Scientist: The target is an ABM domain-containing protein, with this sequence: MTNYDESTPFLLIARVQVKPGKVDEYIALAKATDEAVKASEPGMLHHTFDQDPDDPLKFVWSEVYKDDQAFLTHVSNPPVQDYVAKHQPLADDFRLEVYGTVGSECRAMMENFPVKIFETKFGYTRV

The starting minibinder has this sequence: LEELIRTYEQIVRDLEEIIRVAEAAKAAAGLTDETEPPDSRWSRYVARFFLTLYQIQLRKAREQQ

The two are predicted to dock like this:
Amino acid sequence: MTNYDESTPFLLIARVQVKPGKVDEYIALAKATDEAVKASEPGMLHHTFDQDPDDPLKFVWSEVYKDDQAFLTHVSNPPVQDYVAKHQPLADDFRLEVYGTVGSECRAMMENFPVKIFETKFGYTRV
Amino acid sequence: LEELIRTYEQIVRDLEEIIRVAEAAKAAAGLTDETEPPDSRWSRYVARFFLTLYQIQLRKAREQQ
Repeated sequence: MTNYDESTPFLLIARVQVKPGKVDEYIALAKATDEAVKASEPGMLHHTFDQDPDDPLKFVWSEVYKDDQAFLTHVSNPPVQDYVAKHQPLADDFRLEVYGTVGSECRAMMENFPVKIFETKFGYTRV
Repeated sequence: LEELIRTYEQIVRDLEEIIRVAEAAKAAAGLTDETEPPDSRWSRYVARFFLTLYQIQLRKAREQQ
């Protein structure tokens, strides 16, 4: 029987509202960040930047983390810190949805933005 | 390591002051999270992100002494 806790994978969705006229600049920043994460974070199991089909200013980061430590590594990674600082003037909103069971440090980091955390009741992650 | 800890302590104090001033300005203007201009709200959230991050890093650095 598998219990979900801070050592199990979770899904994070970051929803972004980009400012009018800033889409190309935002995508360039996002792409550079994605490449740095791919190169340096083996605990990031899925990492895509996806555009809303009905609103060209809305985007989603779709992310699967191996465990809590993978998330803490991610938020402390210098290119990710750079992204957080640089995307601020390009966006009007940034909010999170988390699907999983996460520990207190991850929760503290996530709660700095509007977030809804859906604690896992059951399921599996095939790795 | 002691210099790194002092640097983190200064960053935390600076971020705490930035956030305190921003929250006081929001309160003085009578704003809620829903009525606060997006740039101001967003700036506060980013400042809180870095505060939380450096608080965690400071605690871990102190555990290494």

All structures and outcomes here are computed, not measured by experiment.

What's the verdict on Leu53→Lys, in the binder's second helix?

Colleague: Unfavourable, with weaker predicted binding. Leu53 rests against the target's Val75, Ser76, Gln81 and Met109, and lysine keeps only Met109. A charged tip probably suits this largely nonpolar patch poorly, and new hydrogen bonds elsewhere don't make up the loss. The starting design remains the running best.

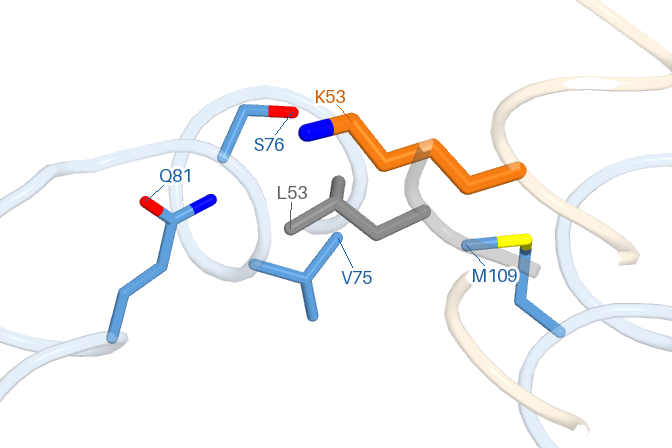
Leu53→Lys, with the old side chain in gray, the new one in orange, and the target's Val75, Ser76, Gln81 and Met109 in blue. The close-ups each come from a single predicted structure, whose polar contacts are dashed; the description keeps to bonds found in a majority of the models.

Scientist: What happens to affinity when Pro38→Ala is introduced earlier in that helix?

Colleague: Predicted affinity holds steady. Proline lies against the target's Asp92, while alanine has no lasting contact, and binder Arg48 gains a hydrogen bond to the backbone of target Asn112. The proline contact seems dispensable, but the mutation isn't kept.

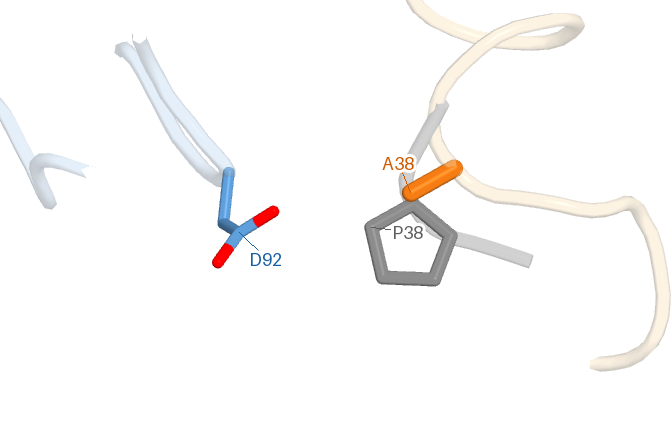
Pro38→Ala beside the target's Asp92.

Scientist: What would you expect from Arg41→Val, Ser43→Ala, Leu53→Phe and Tyr54→Phe together, all in the second helix?

Colleague: Expect weaker binding, likely. Phe53 keeps the target's Ser76 and Met109 but loses Val75 and Gln81. Positions 41 and 54 give up faint contacts with target Asp92 and Gln81, respectively, while 43 still grazes target Gln88. The ring may fit leucine's space badly, but no single mutation can take the blame.

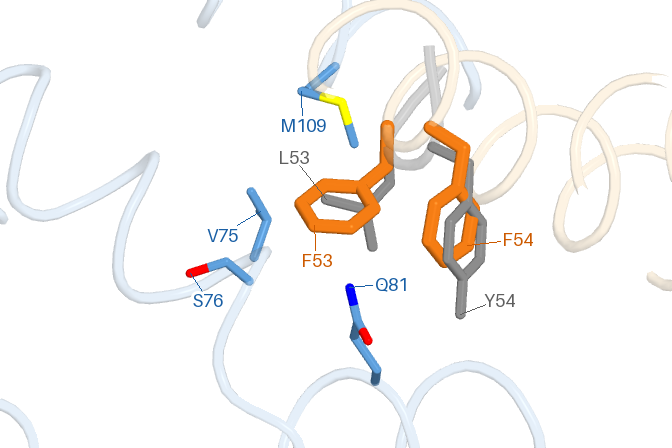
Leu53→Phe and Tyr54→Phe with the target's Val75, Ser76, Gln81 and Met109.

Scientist: What does Phe49→Arg, in the middle of that helix, do to binding?

Colleague: It greatly weakens predicted binding. Phe49 sits among the target's Val75, Val84, Met109 and Phe113, all hydrophobic. With arginine the binder can't be placed reliably, so its new contacts are unknown. Burying a charge among those side chains would plausibly be costly.

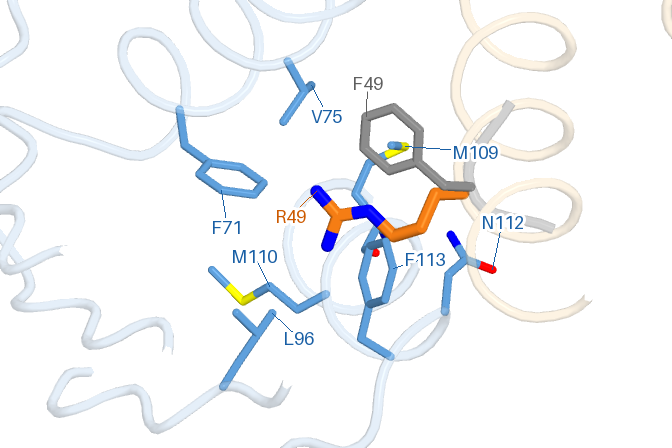
Phe49→Arg laid onto the earlier design's pose, with target residues including Val75, Met109 and Phe113.

Scientist: Will Ile56→Met, two turns along, let the binder engage the target more strongly?

Colleague: No, about as strongly, by prediction. Methionine keeps isoleucine's contacts with the target's Glu105 and Met109 and also reaches its Leu72, but binder Lys60 loses a salt bridge to Glu105. The gain and loss may cancel, and the running best is unchanged.

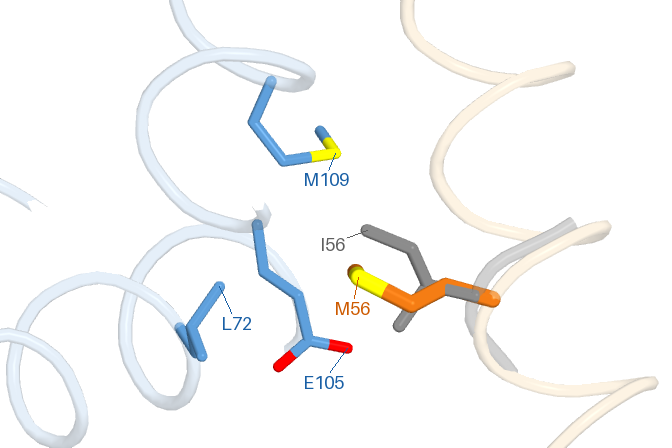
Ile56→Met with the target's Leu72, Glu105 and Met109.

Scientist: What's the verdict on Leu53→Val?

Colleague: Very unfavourable, with much weaker predicted binding. Valine only brushes the target's Val75, Gln81 and Met109, and misses Ser76. Nearby, binder Thr52 loses target Ala108, and binder Ile56 loses target Glu105 and Met109. Valine is nonpolar but shorter than leucine, so this site appears to need the proper reach and shape as well.

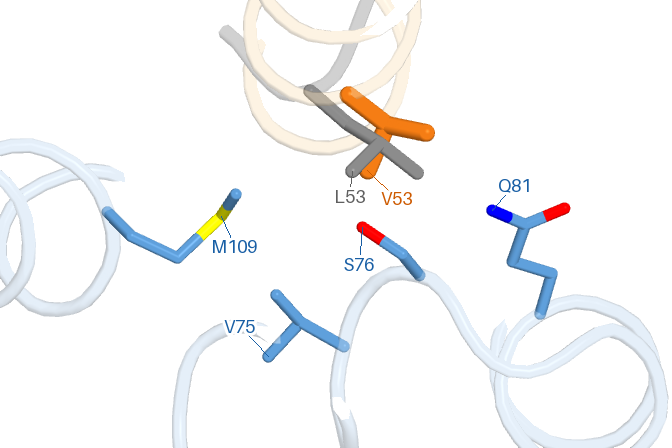
Leu53→Val with the target's Val75, Ser76, Gln81 and Met109.

Scientist: What happens to affinity with Tyr45→Arg in the second helix?

Colleague: Predicted affinity rises, and this candidate becomes the running best. Arginine lies against the target's Phe113 and Pro114 as tyrosine does, perhaps using its long stem while its charge stays exposed. Elsewhere, binder Ser43 gains a hydrogen bond to target Gln88, binder Asp39 is no longer near the like charge of target Asp92, binder Phe49 trades target Val84 for Asn112, and binder Trp42 loses target Asp93. The benefit may come from these wider adjustments.

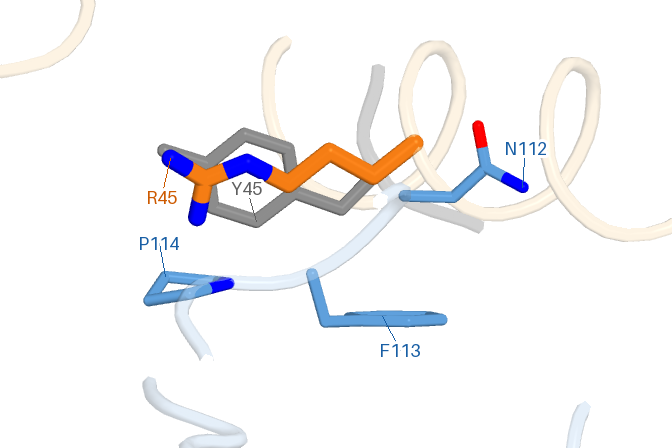
Tyr45→Arg with the target's Asn112, Phe113 and Pro114.

Scientist: With Arg45 in place, what would you expect from Asp39→Asn, early in that helix?

Colleague: Expect weaker binding, probably. Asp39 forms a salt bridge with the target's Lys19, whereas the uncharged asparagine only skims target Gln88. That is the visible change, though it needn't be the cause.

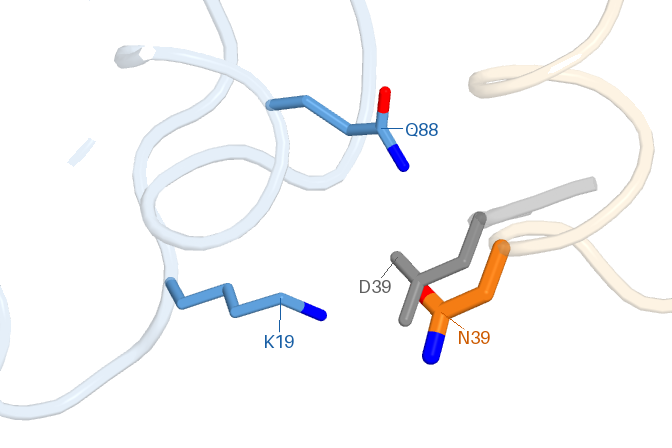
Asp39→Asn with the target's Lys19 and Gln88.

Scientist: What do Arg48→Leu, Thr52→Met, Leu53→Ser and Arg59→Tyr, along the same helix, do to binding?

Colleague: They sharply weaken predicted binding, and no trustworthy bound arrangement emerges. In the running best, Arg48 grazes the target's Asn112, while Thr52 hydrogen-bonds to it and meets target Ala108 and Met109. Leu53 covers target Val75, Ser76 and Met109, and Arg59 pairs with target Glu105. Packing and polar contacts are put at risk together, so their effects can't be separated.

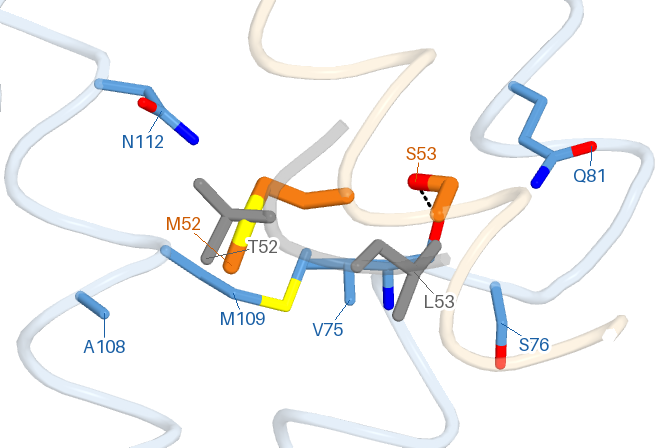
Thr52→Met and Leu53→Ser with the target's Val75, Ser76, Gln81, Ala108, Met109 and Asn112.

Scientist: Will Ala22→Leu, in the first helix, let the binder engage more strongly?

Colleague: No, less strongly, as modelled. Neither side chain has a lasting contact with the target, so the contacts don't explain the result.

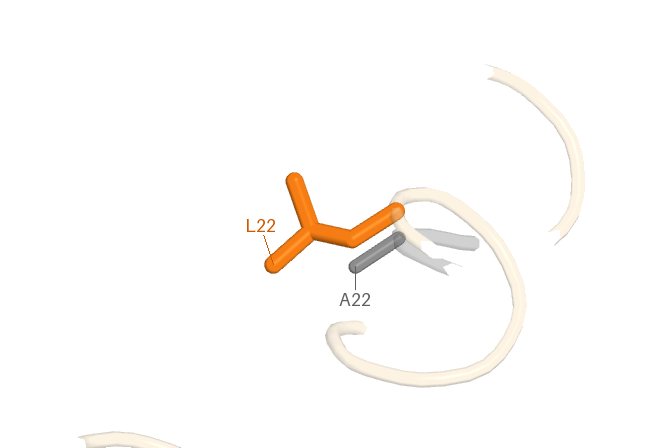
Ala22→Leu, with no target residue close enough to be drawn.

Scientist: What's the verdict on Arg59→Tyr alone, late in the second helix?

Colleague: Strongly unfavourable, with far weaker predicted binding. Arginine's salt bridge with the target's Glu105 disappears, and the neutral tyrosine finds no stable partner. That suggests a positive charge here matters a great deal.

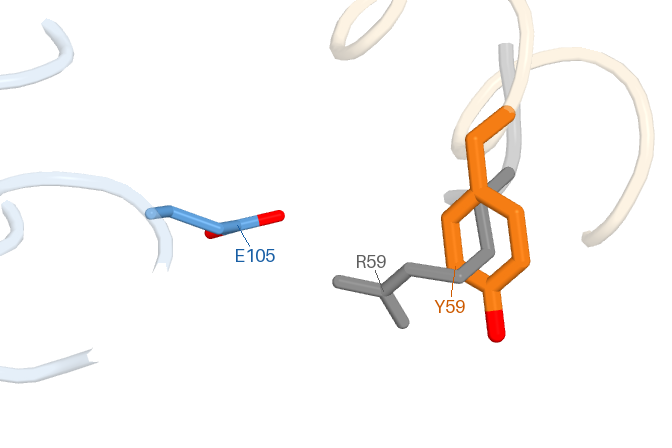
Arg59→Tyr beside the target's Glu105.

Scientist: What happens to affinity when Thr52→Phe is introduced?

Colleague: Predicted affinity falls steeply. The small threonine fits against the target's Ala108 and Met109 and hydrogen-bonds to its Asn112. The candidate's placement is too uncertain to read contacts from, but phenylalanine has no hydroxyl and is probably too bulky for this spot.

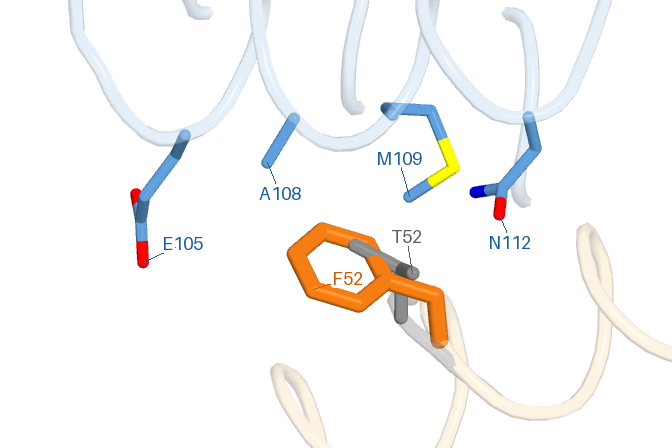
Thr52→Phe with the target's Glu105, Ala108, Met109 and Asn112.

Scientist: What would you expect if Asp39→Gly were applied?

Colleague: Expect roughly unchanged binding. Like asparagine, glycine loses the salt bridge to the target's Lys19 and only brushes its Gln88. Losing the bridge therefore can't by itself account for asparagine's result, and the contacts don't show why the two differ. The running best keeps Asp39.

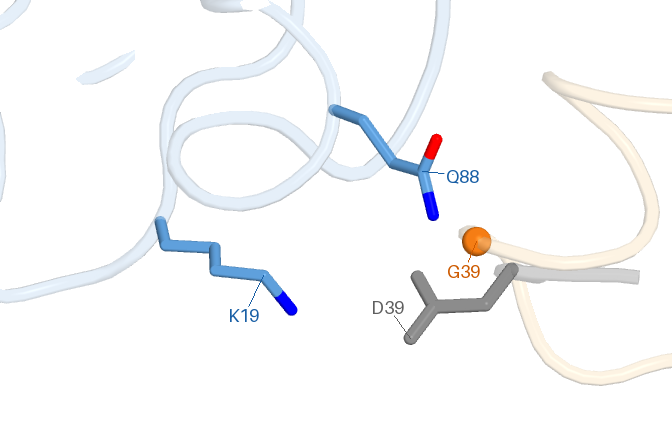
Asp39→Gly with the target's Lys19 and Gln88.

Scientist: What does Phe50→Tyr, midway along the second helix, do to binding?

Colleague: It strengthens predicted binding, so Tyr50 joins Arg45 in the running best. Both rings rest on the target's Gln81. The added hydroxyl may suit that polar neighbour or the surrounding water, but no new contact appears to explain the gain.

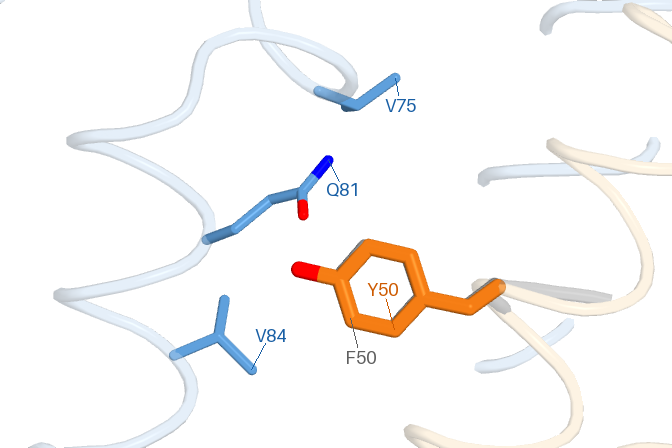
Phe50→Tyr with the target's Val75, Gln81 and Val84.

Scientist: Will Ile19→Val and Ala22→Gln in the first helix, with Trp42→Phe and Arg48→Lys in the second, let the binder engage more strongly?

Colleague: No, predicted binding is about the same, and none is kept. Phe42 retains tryptophan's contacts with the target's His87, Gln88, Phe94 and Phe113, losing Val84. Lys48 grazes target Asn112 as arginine does, and positions 19 and 22 stay off the target. A smaller aromatic ring seems tolerable at 42, at least in this combination.

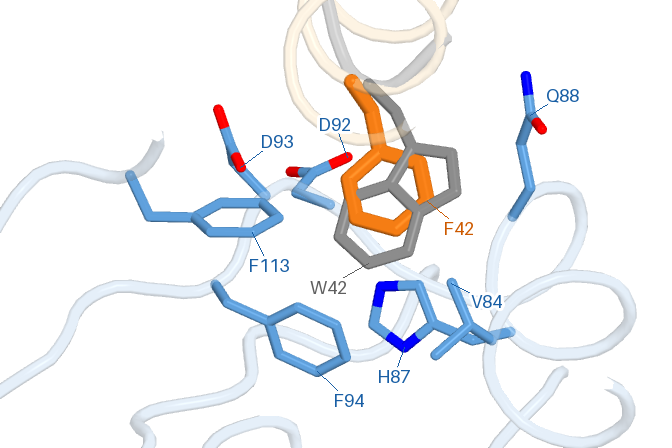
Trp42→Phe with target residues including Val84, His87, Gln88, Phe94 and Phe113.

Scientist: What's the verdict on Ile19→Val combined with Val46→Ala, Gln57→Leu and Lys60→Arg in the second helix?

Colleague: Favourable: predicted binding improves, and all four enter the running best. Arg60 keeps lysine's salt bridge with the target's Glu105 and adds a hydrogen bond to its Gln69. Ala46 only skims target Val84, which valine presses against. Position 57 still brushes target Ser76, and 19 stays off the target. Elsewhere, binder Arg41 gains a salt bridge to target Asp93, binder Asp39 a backbone hydrogen bond to target Gln88, and binder Tyr50 a contact with Val84. Arginine's broad tip may help at 60 by serving both partners, but no mutation can be credited alone.

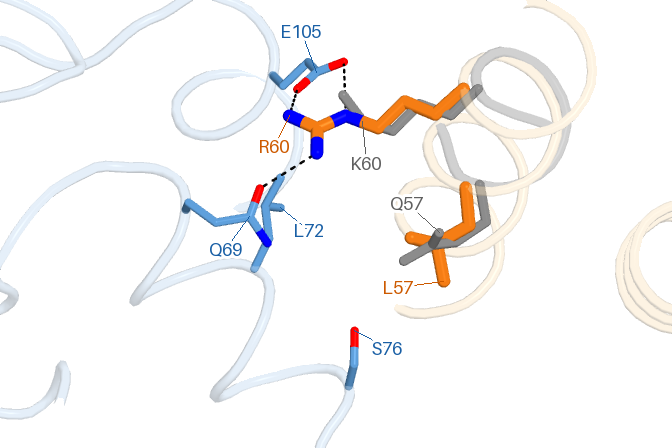
Lys60→Arg and Gln57→Leu with the target's Gln69, Leu72, Ser76 and Glu105.

Scientist: What happens to affinity with Ala46→Met?

Colleague: Predicted affinity falls, so Ala46 stays. Methionine makes fuller contact with the target's Val84 and reaches its Phe113, yet binder Asp39 loses its packing against target Gln88, and binder Arg41 its salt bridge with target Asp93. The longer side chain may nudge the start of the helix out of position.

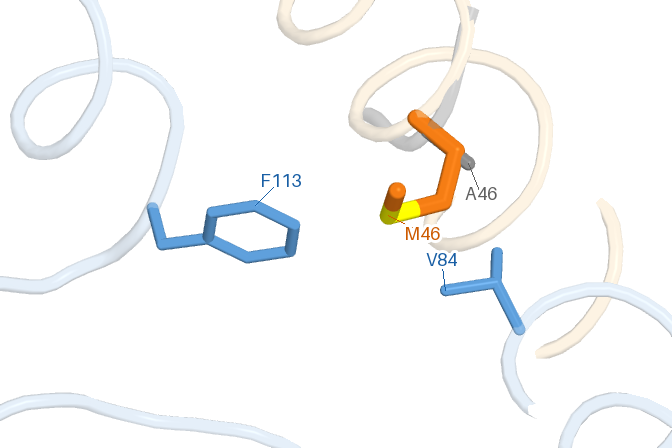
Ala46→Met with the target's Val84 and Phe113.

Scientist: Which candidate is best overall?

Colleague: The one carrying Ile19→Val, Tyr45→Arg, Val46→Ala, Phe50→Tyr, Gln57→Leu and Lys60→Arg. It is predicted to bind far better than the starting design, and its interface is modelled with confidence.

Its sequence is: LEELIRTYEQIVRDLEEIVRVAEAAKAAAGLTDETEPPDSRWSRRAARFYLTLYQILLRRAREQQ

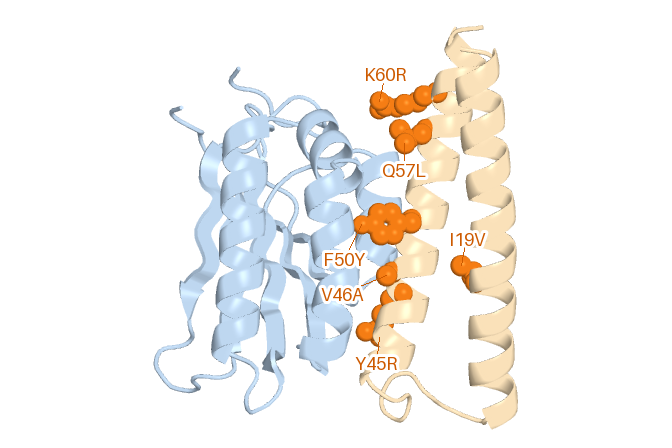
The whole final complex, with the target in pale blue, the binder in pale orange, and side chains that differ from the start as orange spheres.

Scientist: So what does this target want from a binder?

Colleague: The predictions favour a helix with a closely fitted hydrophobic middle and polar contacts at both ends. In the middle, they favour binder Phe49 and Leu53 over the target's Val75 and Met109, with the small Thr52 hydrogen-bonding to target Asn112. Around these, they favour an aromatic ring at 42 against target His87, Phe94 and Phe113, arginine at 45 over target Phe113 and Pro114, tyrosine at 50 by target Gln81, a small residue at 46, and isoleucine or methionine at 56.

At the far end, they favour positive side chains facing the target's Glu105, notably binder Arg59, with Arg60 also reaching target Gln69. At the near end, binder Arg41 and Ser43 meet target Asp93 and Gln88, respectively, while the salt bridge to target Lys19 appears optional.

They argue against a charge at 49 or 53, a shorter side chain at 53, bulk at 46 or 52, and losing the charge at 59. Asparagine at 39 and leucine at 22 are also disfavoured, for reasons the contacts leave open.